# Substitutions in an antibody Fv against a non-specific lipid-transfer protein

The target was a non-specific lipid-transfer protein from Petrosaviidae.

Target sequence: MSCGDAVDALIPCGSYLVGEGAEDPSAQCCASARGLNKMATTLATRRQLCECLKETGPSFGVVPKRAKHLPPFCKLKLDIPVSPNVNCTAIM

Starting Fv, with VH and VL each numbered sequentially: VH: EVQLQQSGPELVKPGASVKMSCKASGYSSKIFPIHWVKQKPGQGLEWIGYIFPNGRFLKYNEKFKGKATLTSDKSSSTAYMELSSLASEDSAVYYCARNKENIIIVYWGQGTLVTVSA VL: NIMMTQSPSSLAVSAGEKVTMSCKSSQSFLQNDDDYVRLAWYQQKPGQSPKLLIYWATTLVSGVPDRFTGSGSGTDFTLTISSVQAEDLAVYYCHQSNGYFTFGGGTKLEIK

Predicted starting complex, target first:
């Protein structure tokens, strides 16, 4: 799994994450984002994905509340880091 | 080290279009978007939008929708901006800029001067 | 949309004096403790591209002189130059990146 693949999975969620449009992620966004569950099947890959999203989230201009809302709403098995302080090695 | 090389100055007539480029070199540009910023002579900085390297996601400042069109060529690490229906208010320096990891808009190109003249 | 208002629009001071300039946002950036303040300060000298001085409201970019200080929170932010030098002649812009990207109108600093 590459960080580029992870970013591509979230591209359909881009409008939601940056504060545009509806208050909830679209079905298309959730379907694409659930691909991240397949990429992060081990402890090591979950930590790698955390580091990837931590580095790229600011480039997206992600709204923190939406980044926190998207994983539970779309049934993702991971969080989207919203600050540079997130400790990805603490991921269980 | 990331470097952003922009295309040269443009002298164009009202009503025409212009397309400028921003080529990134150095550390991988495959993940981070290219931002575009307008500065009219003697005036402030105005964010136009950004585009991701794969060209599949972009965001515009509402003011520039219909005026600016952003595209990207991932294989050449080059982003493009086209300005349409040029008028005198479009005369400006246009910068491209890029993040350094999670720090926003760190690397700047040298700017492309666009002059719209009858 | 978050609007960024800078004041004053221009000022002139003598070398060695302390300068303070203001940046106000139309909305607060503060959230939970995990959310960094996404406010930056840029310096643009005549004829040059902008240069980042401070990010996350208070963090100084490596190589920027320590006479530059960013402070503030909520909606009110300040850039301070403790002892202005001749080479500080520039326009200073604040910038926010929380969900959208907005520059302030700028503060022009002149040295008498």
């Amino acid at each position: 799994m590459s960080c580029g693949d992870a970013v591509d999975a979230l591209i359909p969620c881009g409008s939601y994450l940056v504060g545009e449009g509806a208050e909830d992620p679209s079905a298309q966004c959730c379907a694409s984002a659930r691909g991240l569950n397949k990429m992060a099947t081990t402890l090591a890959t979950r930590r790698q994905l955390c580091e990837c999203l931590k580095e790229t989230g600011p480039s997206f201009g992600v709204v923190p509340k939406r980044a926190k809302h998207l994983p539970p709403f779309c049934k993702l098995k991971l969080d989207i880091p919203v600050s540079p302080n997130v400790n990805c090695t603490a991921i269980m | 080290e990331v470097q952003l090389q922009q295309s040269g100055p443009e002298l164009v007539k009202p009503g025409a279009s212009v397309k400028m480029s921003c080529k990134a070199s150095g550390y991988s540009s495959k993940i981070f978007p290219i931002h575009w910023v307008k500065q009219k002579p003697g005036q402030g900085l105005e964010w136009i939008g950004y585009i991701f390297p794969n060209g599949r996601f972009l965001k515009y400042n509402e003011k520039f929708k219909g005026k600016a069109t952003l595209t990207s060529d991932k294989s050449s690490s080059t982003a493009y901006m086209e300005l349409s229906s040029l008028a005198s208010e479009d005369s400006a320096v246009y910068y491209c800029a890029r993040n350094k990891e999670n720090i926003i808009i760190v690397y700047w190109g040298q700017g492309t001067l666009v002059t719209v003249s009858a | 949309n978050i609007m960024m208002t800078q004041s004053p629009s221009s000022l002139a001071v003598s070398a060695g004096e302390k300068v303070t300039m203001s940046c106000k946002s139309s909305q607060s950036f503060l959230q939970n403790d995990d959310d960094y303040v996404r406010l930056a300060w840029y310096q643009q000298k005549p004829g040059q591209s902008p240069k980042l001085l401070i990010y996350w409201a208070t963090t100084l970019v490596s190589g920027v002189p320590d006479r530059f200080t960013g402070s503030g929170s909520g909606t009110d932010f300040t850039l301070t130059i403790s002892s202005v030098q001749a080479e500080d002649l520039a326009v200073y812009y604040c910038h926010q990146s929380n969900g959208y990207f907005t520059f302030g109108g700028g503060t022009k600093l002149e040295i008498k």

All structures and binding effects here are model predictions, and experiments might show otherwise.

## Trial 1: VH F57Y and VH I104L

In this binder, VH F57Y with VH I104L was predicted to reduce binding. Neither version had a reliable placement on the target, so contacts could not explain the result. The starting design remained the baseline, the best design so far.

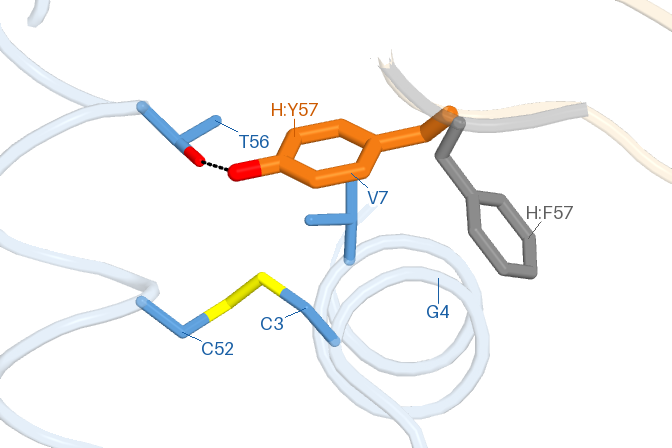
VH F57Y near target G4, V7 and T56, with the old binder overlaid on the new pose (old side chain gray, new orange, target blue). Each close-up shows one of several predicted models, with close polar atoms joined by dashes; the text follows the consensus of the predictions, so the two can differ.

## Trial 2: VH F57Y and VL D35S

Following VH F57Y and VL D35S, the modelled complex was less stable. Its arrangement was again too uncertain to interpret, and the pair was dropped.

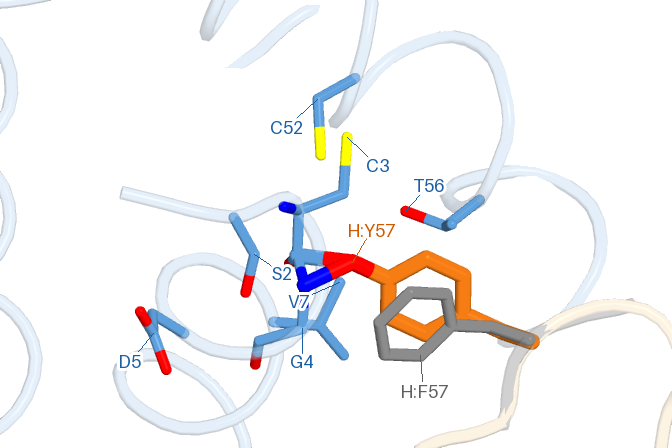
VH F57Y near target G4, D5 and V7, with the old binder overlaid.

## Trial 3: VH P33V and VH I104P

Checked in silico, VH P33V with VH I104P looked like an upgrade. A definite interface emerged, with VH V33 against target F60 and VH P104 against target S59. Valine suits an aromatic neighbor, and proline may have stiffened CDR-H3 in a useful shape. Both entered the baseline.

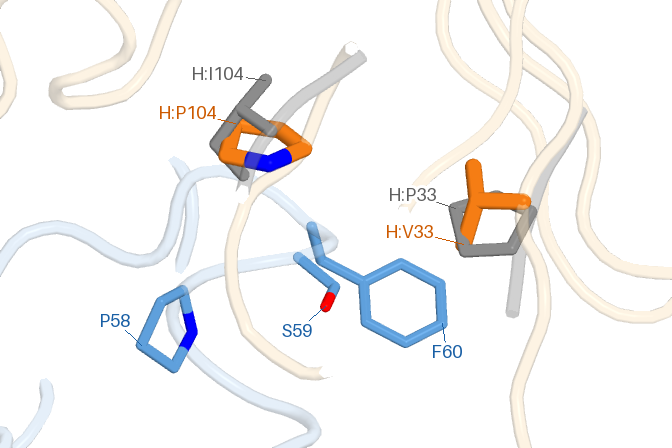
VH I104P and VH P33V with target P58, S59 and F60.

## Trial 4: VH K30D

VH K30D was predicted to boost binding and was kept. The contacts did not explain why: neither residue touched the target consistently, and the newly close approach of VH E101 to target E55 should have been repulsive.

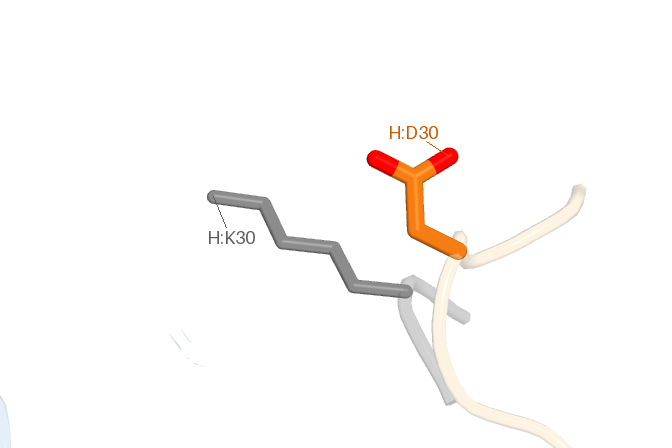
VH K30D, with no target residue near enough to draw.

## Trial 5: VH N54R and VL Q31W

Following VH N54R and VL Q31W, the predicted complex was much more stable. Where asparagine had made no lasting contact, VH R54 hydrogen-bonded to the backbone of target G4 and formed a salt bridge with target D8, replacing VH R56 there. VL Q31 had only grazed target K65, whereas tryptophan laid its broad ring against target P64.

VL R38 also moved its hydrogen bond from the backbone of target V82 to that of V62. Charge pairing and nonpolar contact could both have contributed, and both substitutions were carried forward.

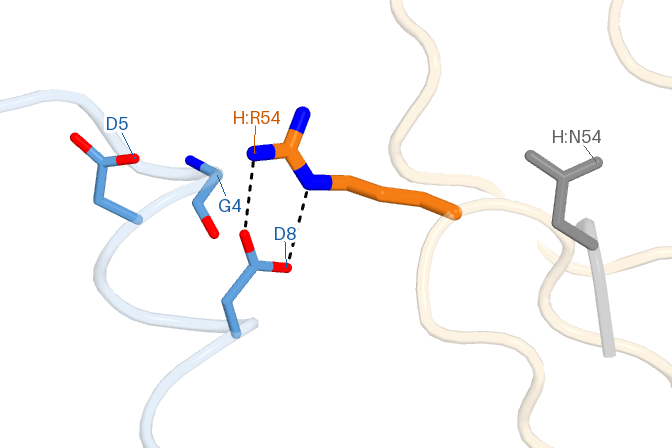
VH N54R with target G4, D5 and D8, with the old binder overlaid.

## Trial 6: VH E101G and VL N98Y

In silico, VH E101G with VL N98Y came out as an upgrade. Glycine removed the negative charge beside target E55 while preserving a backbone hydrogen bond to target S59, and VH N102 gained a bond to the backbone of target K54. VL N98 had skimmed target G61, V63 and P64; tyrosine settled against P64. Less repulsion and better ring contact plausibly outweighed the loss of VH N99's bond to target S59. The pair joined the baseline.

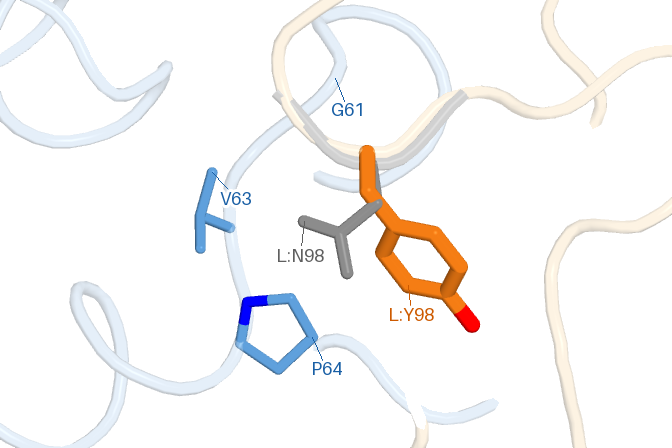
VL N98Y with target G61, V63 and P64.

## Trial 7: VH N102T and VL R38Y

In this binder, VH N102T with VL R38Y was predicted to reduce binding sharply. Threonine still touched target E55 and P58 but lost asparagine's hydrogen bonds to the backbone of target K54 and E55. VL Y38 bonded to the backbone of target V82 instead of V62, and VH R54 lost its links to target G4 and D5. The pair was discarded, probably undone by this disrupted polar network.

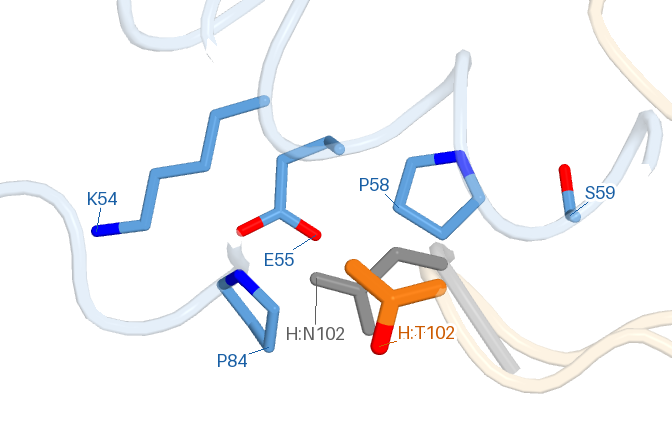
VH N102T with target K54, E55 and P58.

## Trial 8: VH F57R and VL R38L

Following VH F57R and VL R38L, the computed complex was far less stable, so neither was kept. VH R57 gained a salt bridge with target E20 but gave up phenylalanine's contact with target G14 and S15. Leucine's side chain cannot hydrogen-bond, and VL L38 lost the link to target V62, shifting from target P58 to P64. The new charge pair apparently could not offset the losses.

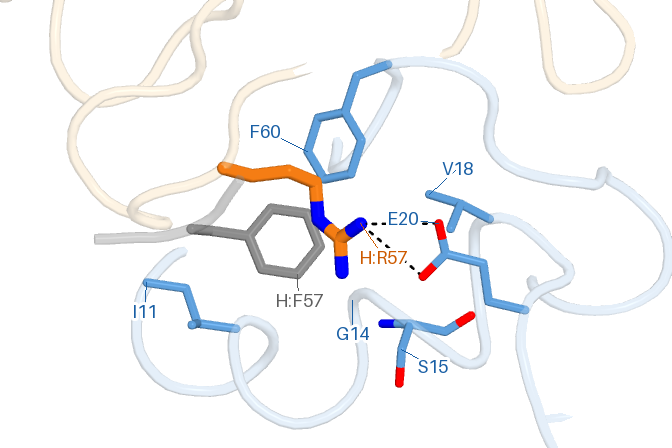
VH F57R with target G14, S15, E20 and F60.

## Trial 9: VH R54N and VL D34N

Checked in silico, VH R54N with VL D34N looked like a downgrade. Reverting VH R54 removed its bond to target G4 and its salt bridges with target D5 and D8, although VH R56 returned to D8. VL N34 lost aspartate's hydrogen bond to target N85. Either loss might have mattered, and the baseline stood.

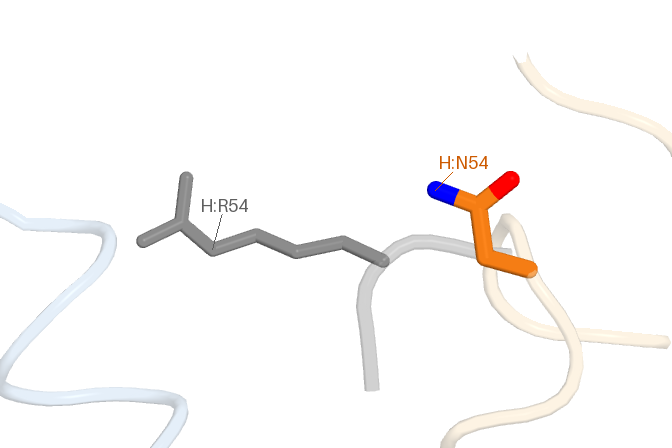
VH R54N with the old binder overlaid and no target residue near enough to draw.

## Trial 10: VH F52A and VL Y36M

VH F52A with VL Y36M was predicted to leave binding about the same. Alanine still touched target F60 but no longer reached V7 or I11. New contacts from VH I31 to target V7, and from VH F57 to target V18 and F60, may have compensated. Methionine covered target P84 and N85 as tyrosine had. The baseline was unchanged.

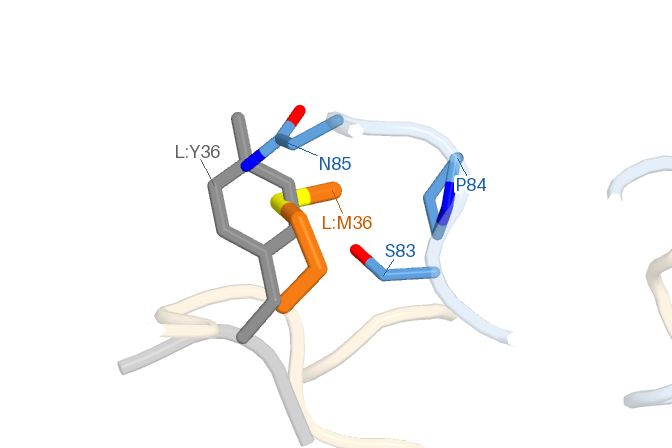
VL Y36M with target S83, P84 and N85.

## Trial 11: VH G55A and VL D34S

Following VH G55A and VL D34S, the modelled complex was about equally stable. Alanine's methyl group made fuller contact with target I11, while serine lost the hydrogen bond to target N85 and only brushed that loop. Either the effects cancelled or neither mattered much. The pair was not adopted.

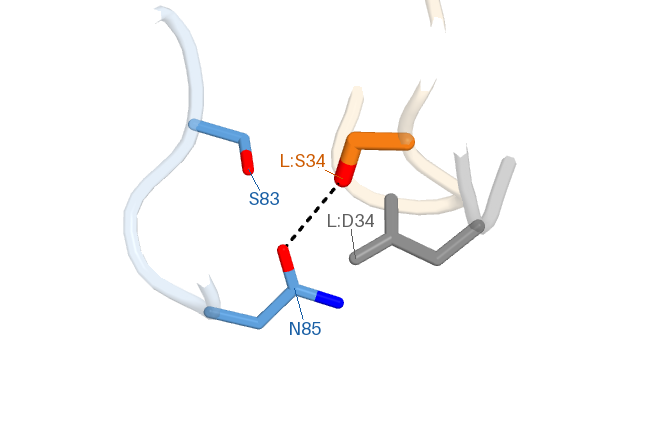
VL D34S with target S83 and N85.

## Trial 12: VL D34N and VL S97R

In silico, VL D34N with VL S97R was a large downgrade. VL N34 again lost contact with target N85. Where serine had grazed target P58 and G61, arginine bonded to the P58 backbone, but VH I103 lost its backbone bond to target S59. The bulkier residue may have disturbed the neighboring CDR-H3. Both were dropped.

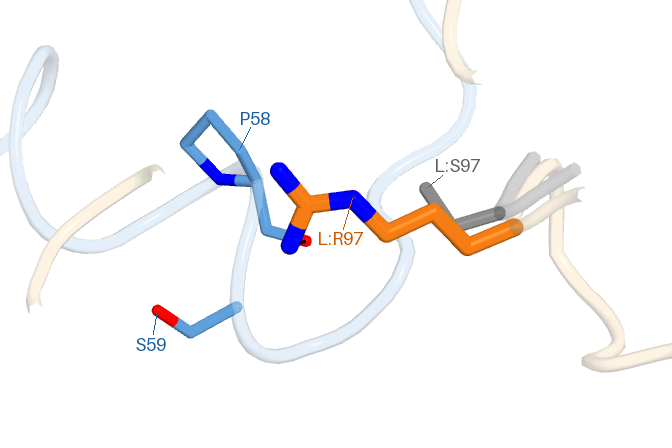
VL S97R with target P58 and S59.

## Trial 13: VH Y50R and VL Y98R

In this binder, VH Y50R with VL Y98R was predicted to weaken binding greatly. VH R50 preserved the hydrogen bond to the backbone of target F60 but not tyrosine's close fit against that residue. VL R98 lost target P64 altogether. Flexible, charged side chains seemed poor replacements for rings on these nonpolar surfaces, and the baseline stayed.

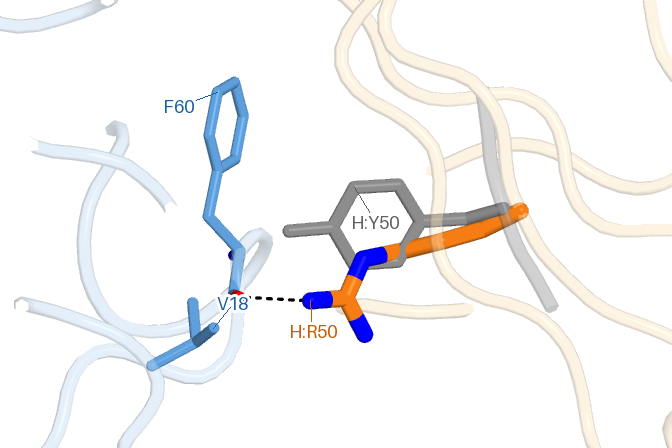
VH Y50R with target V18 and F60.

## Trial 14: VL S97R and VL F101L

Following VL S97R and VL F101L, the predicted complex was much less stable. Arginine merely skimmed target P58, S59 and G61, while the smaller leucine lost phenylalanine's contact with target F60 and G61. VH I103 again lost its bond to target S59, pointing to the shared arginine without isolating it. Neither was retained.

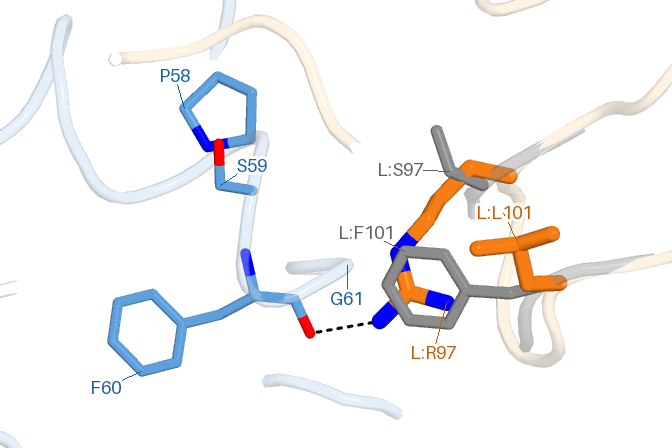
VL S97R and VL F101L with target P58, S59, F60 and G61.

## Trial 15: VH N102I and VL Y98F

Checked in silico, VH N102I with VL Y98F looked like a major downgrade and was set aside. Isoleucine added contact with target P84 but, like threonine, lost the bonds to target K54 and E55. The backbone bonds from VH G101 and I103 to target S59 also vanished. Since VL F98 still rested on target P64, the VH substitution was the likelier cause.

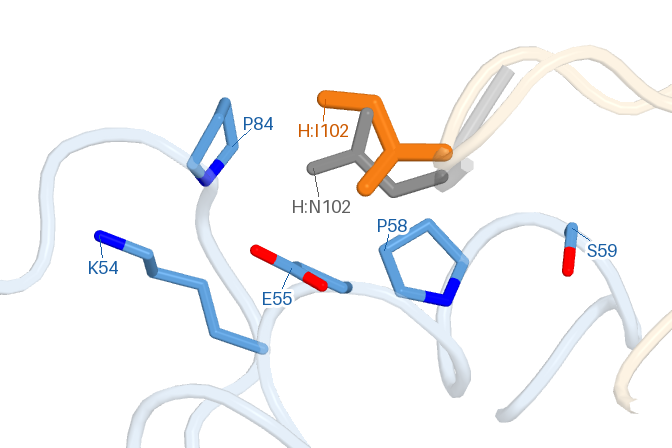
VH N102I with target K54, E55, S59 and P84.

## The resulting design

The best design came from trial 6 and carried VH K30D, P33V, N54R, E101G and I104P, plus VL Q31W and N98Y. It had a confidently modelled interface and was predicted to bind far better than the start.

Final sequence: VH: EVQLQQSGPELVKPGASVKMSCKASGYSSDIFVIHWVKQKPGQGLEWIGYIFPRGRFLKYNEKFKGKATLTSDKSSSTAYMELSSLASEDSAVYYCARNKGNIPIVYWGQGTLVTVSA VL: NIMMTQSPSSLAVSAGEKVTMSCKSSQSFLWNDDDYVRLAWYQQKPGQSPKLLIYWATTLVSGVPDRFTGSGSGTDFTLTISSVQAEDLAVYYCHQSYGYFTFGGGTKLEIK

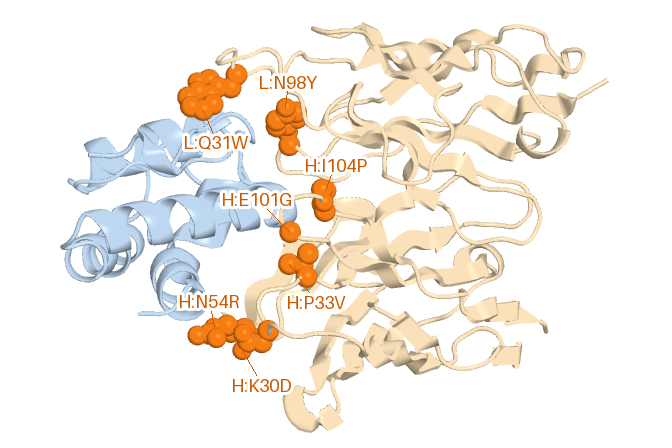
The whole complex, with the target pale blue, the binder pale orange and the substituted side chains as orange spheres.

## What this target wants

The predictions favored a close fit around target P58 to P64. Target F60 was surrounded by nonpolar and aromatic side chains at VH V33, VH Y50 and VL F101, while target P64 suited the rings of VL W31 and Y98. In CDR-H3, VH G101 and I103 made backbone bonds to target S59, with VH P104 alongside.

Polar contacts were favored at specific sites: VH N102 at the backbone of target K54 and E55, VL R38 at that of target V62, and VH R54 at the acidic target D5 and D8. VH positions 52 and 55 and VL positions 34 and 36 appeared more tolerant.

The predictions argued against an acidic residue beside target E55, a beta-branched residue at VH 102, and arginine at VL 97 or in place of the rings at VH 50, VH 57 and VL 98. Apart from VH K30D, every substitution was tested in a pair, so these preferences remain inferences.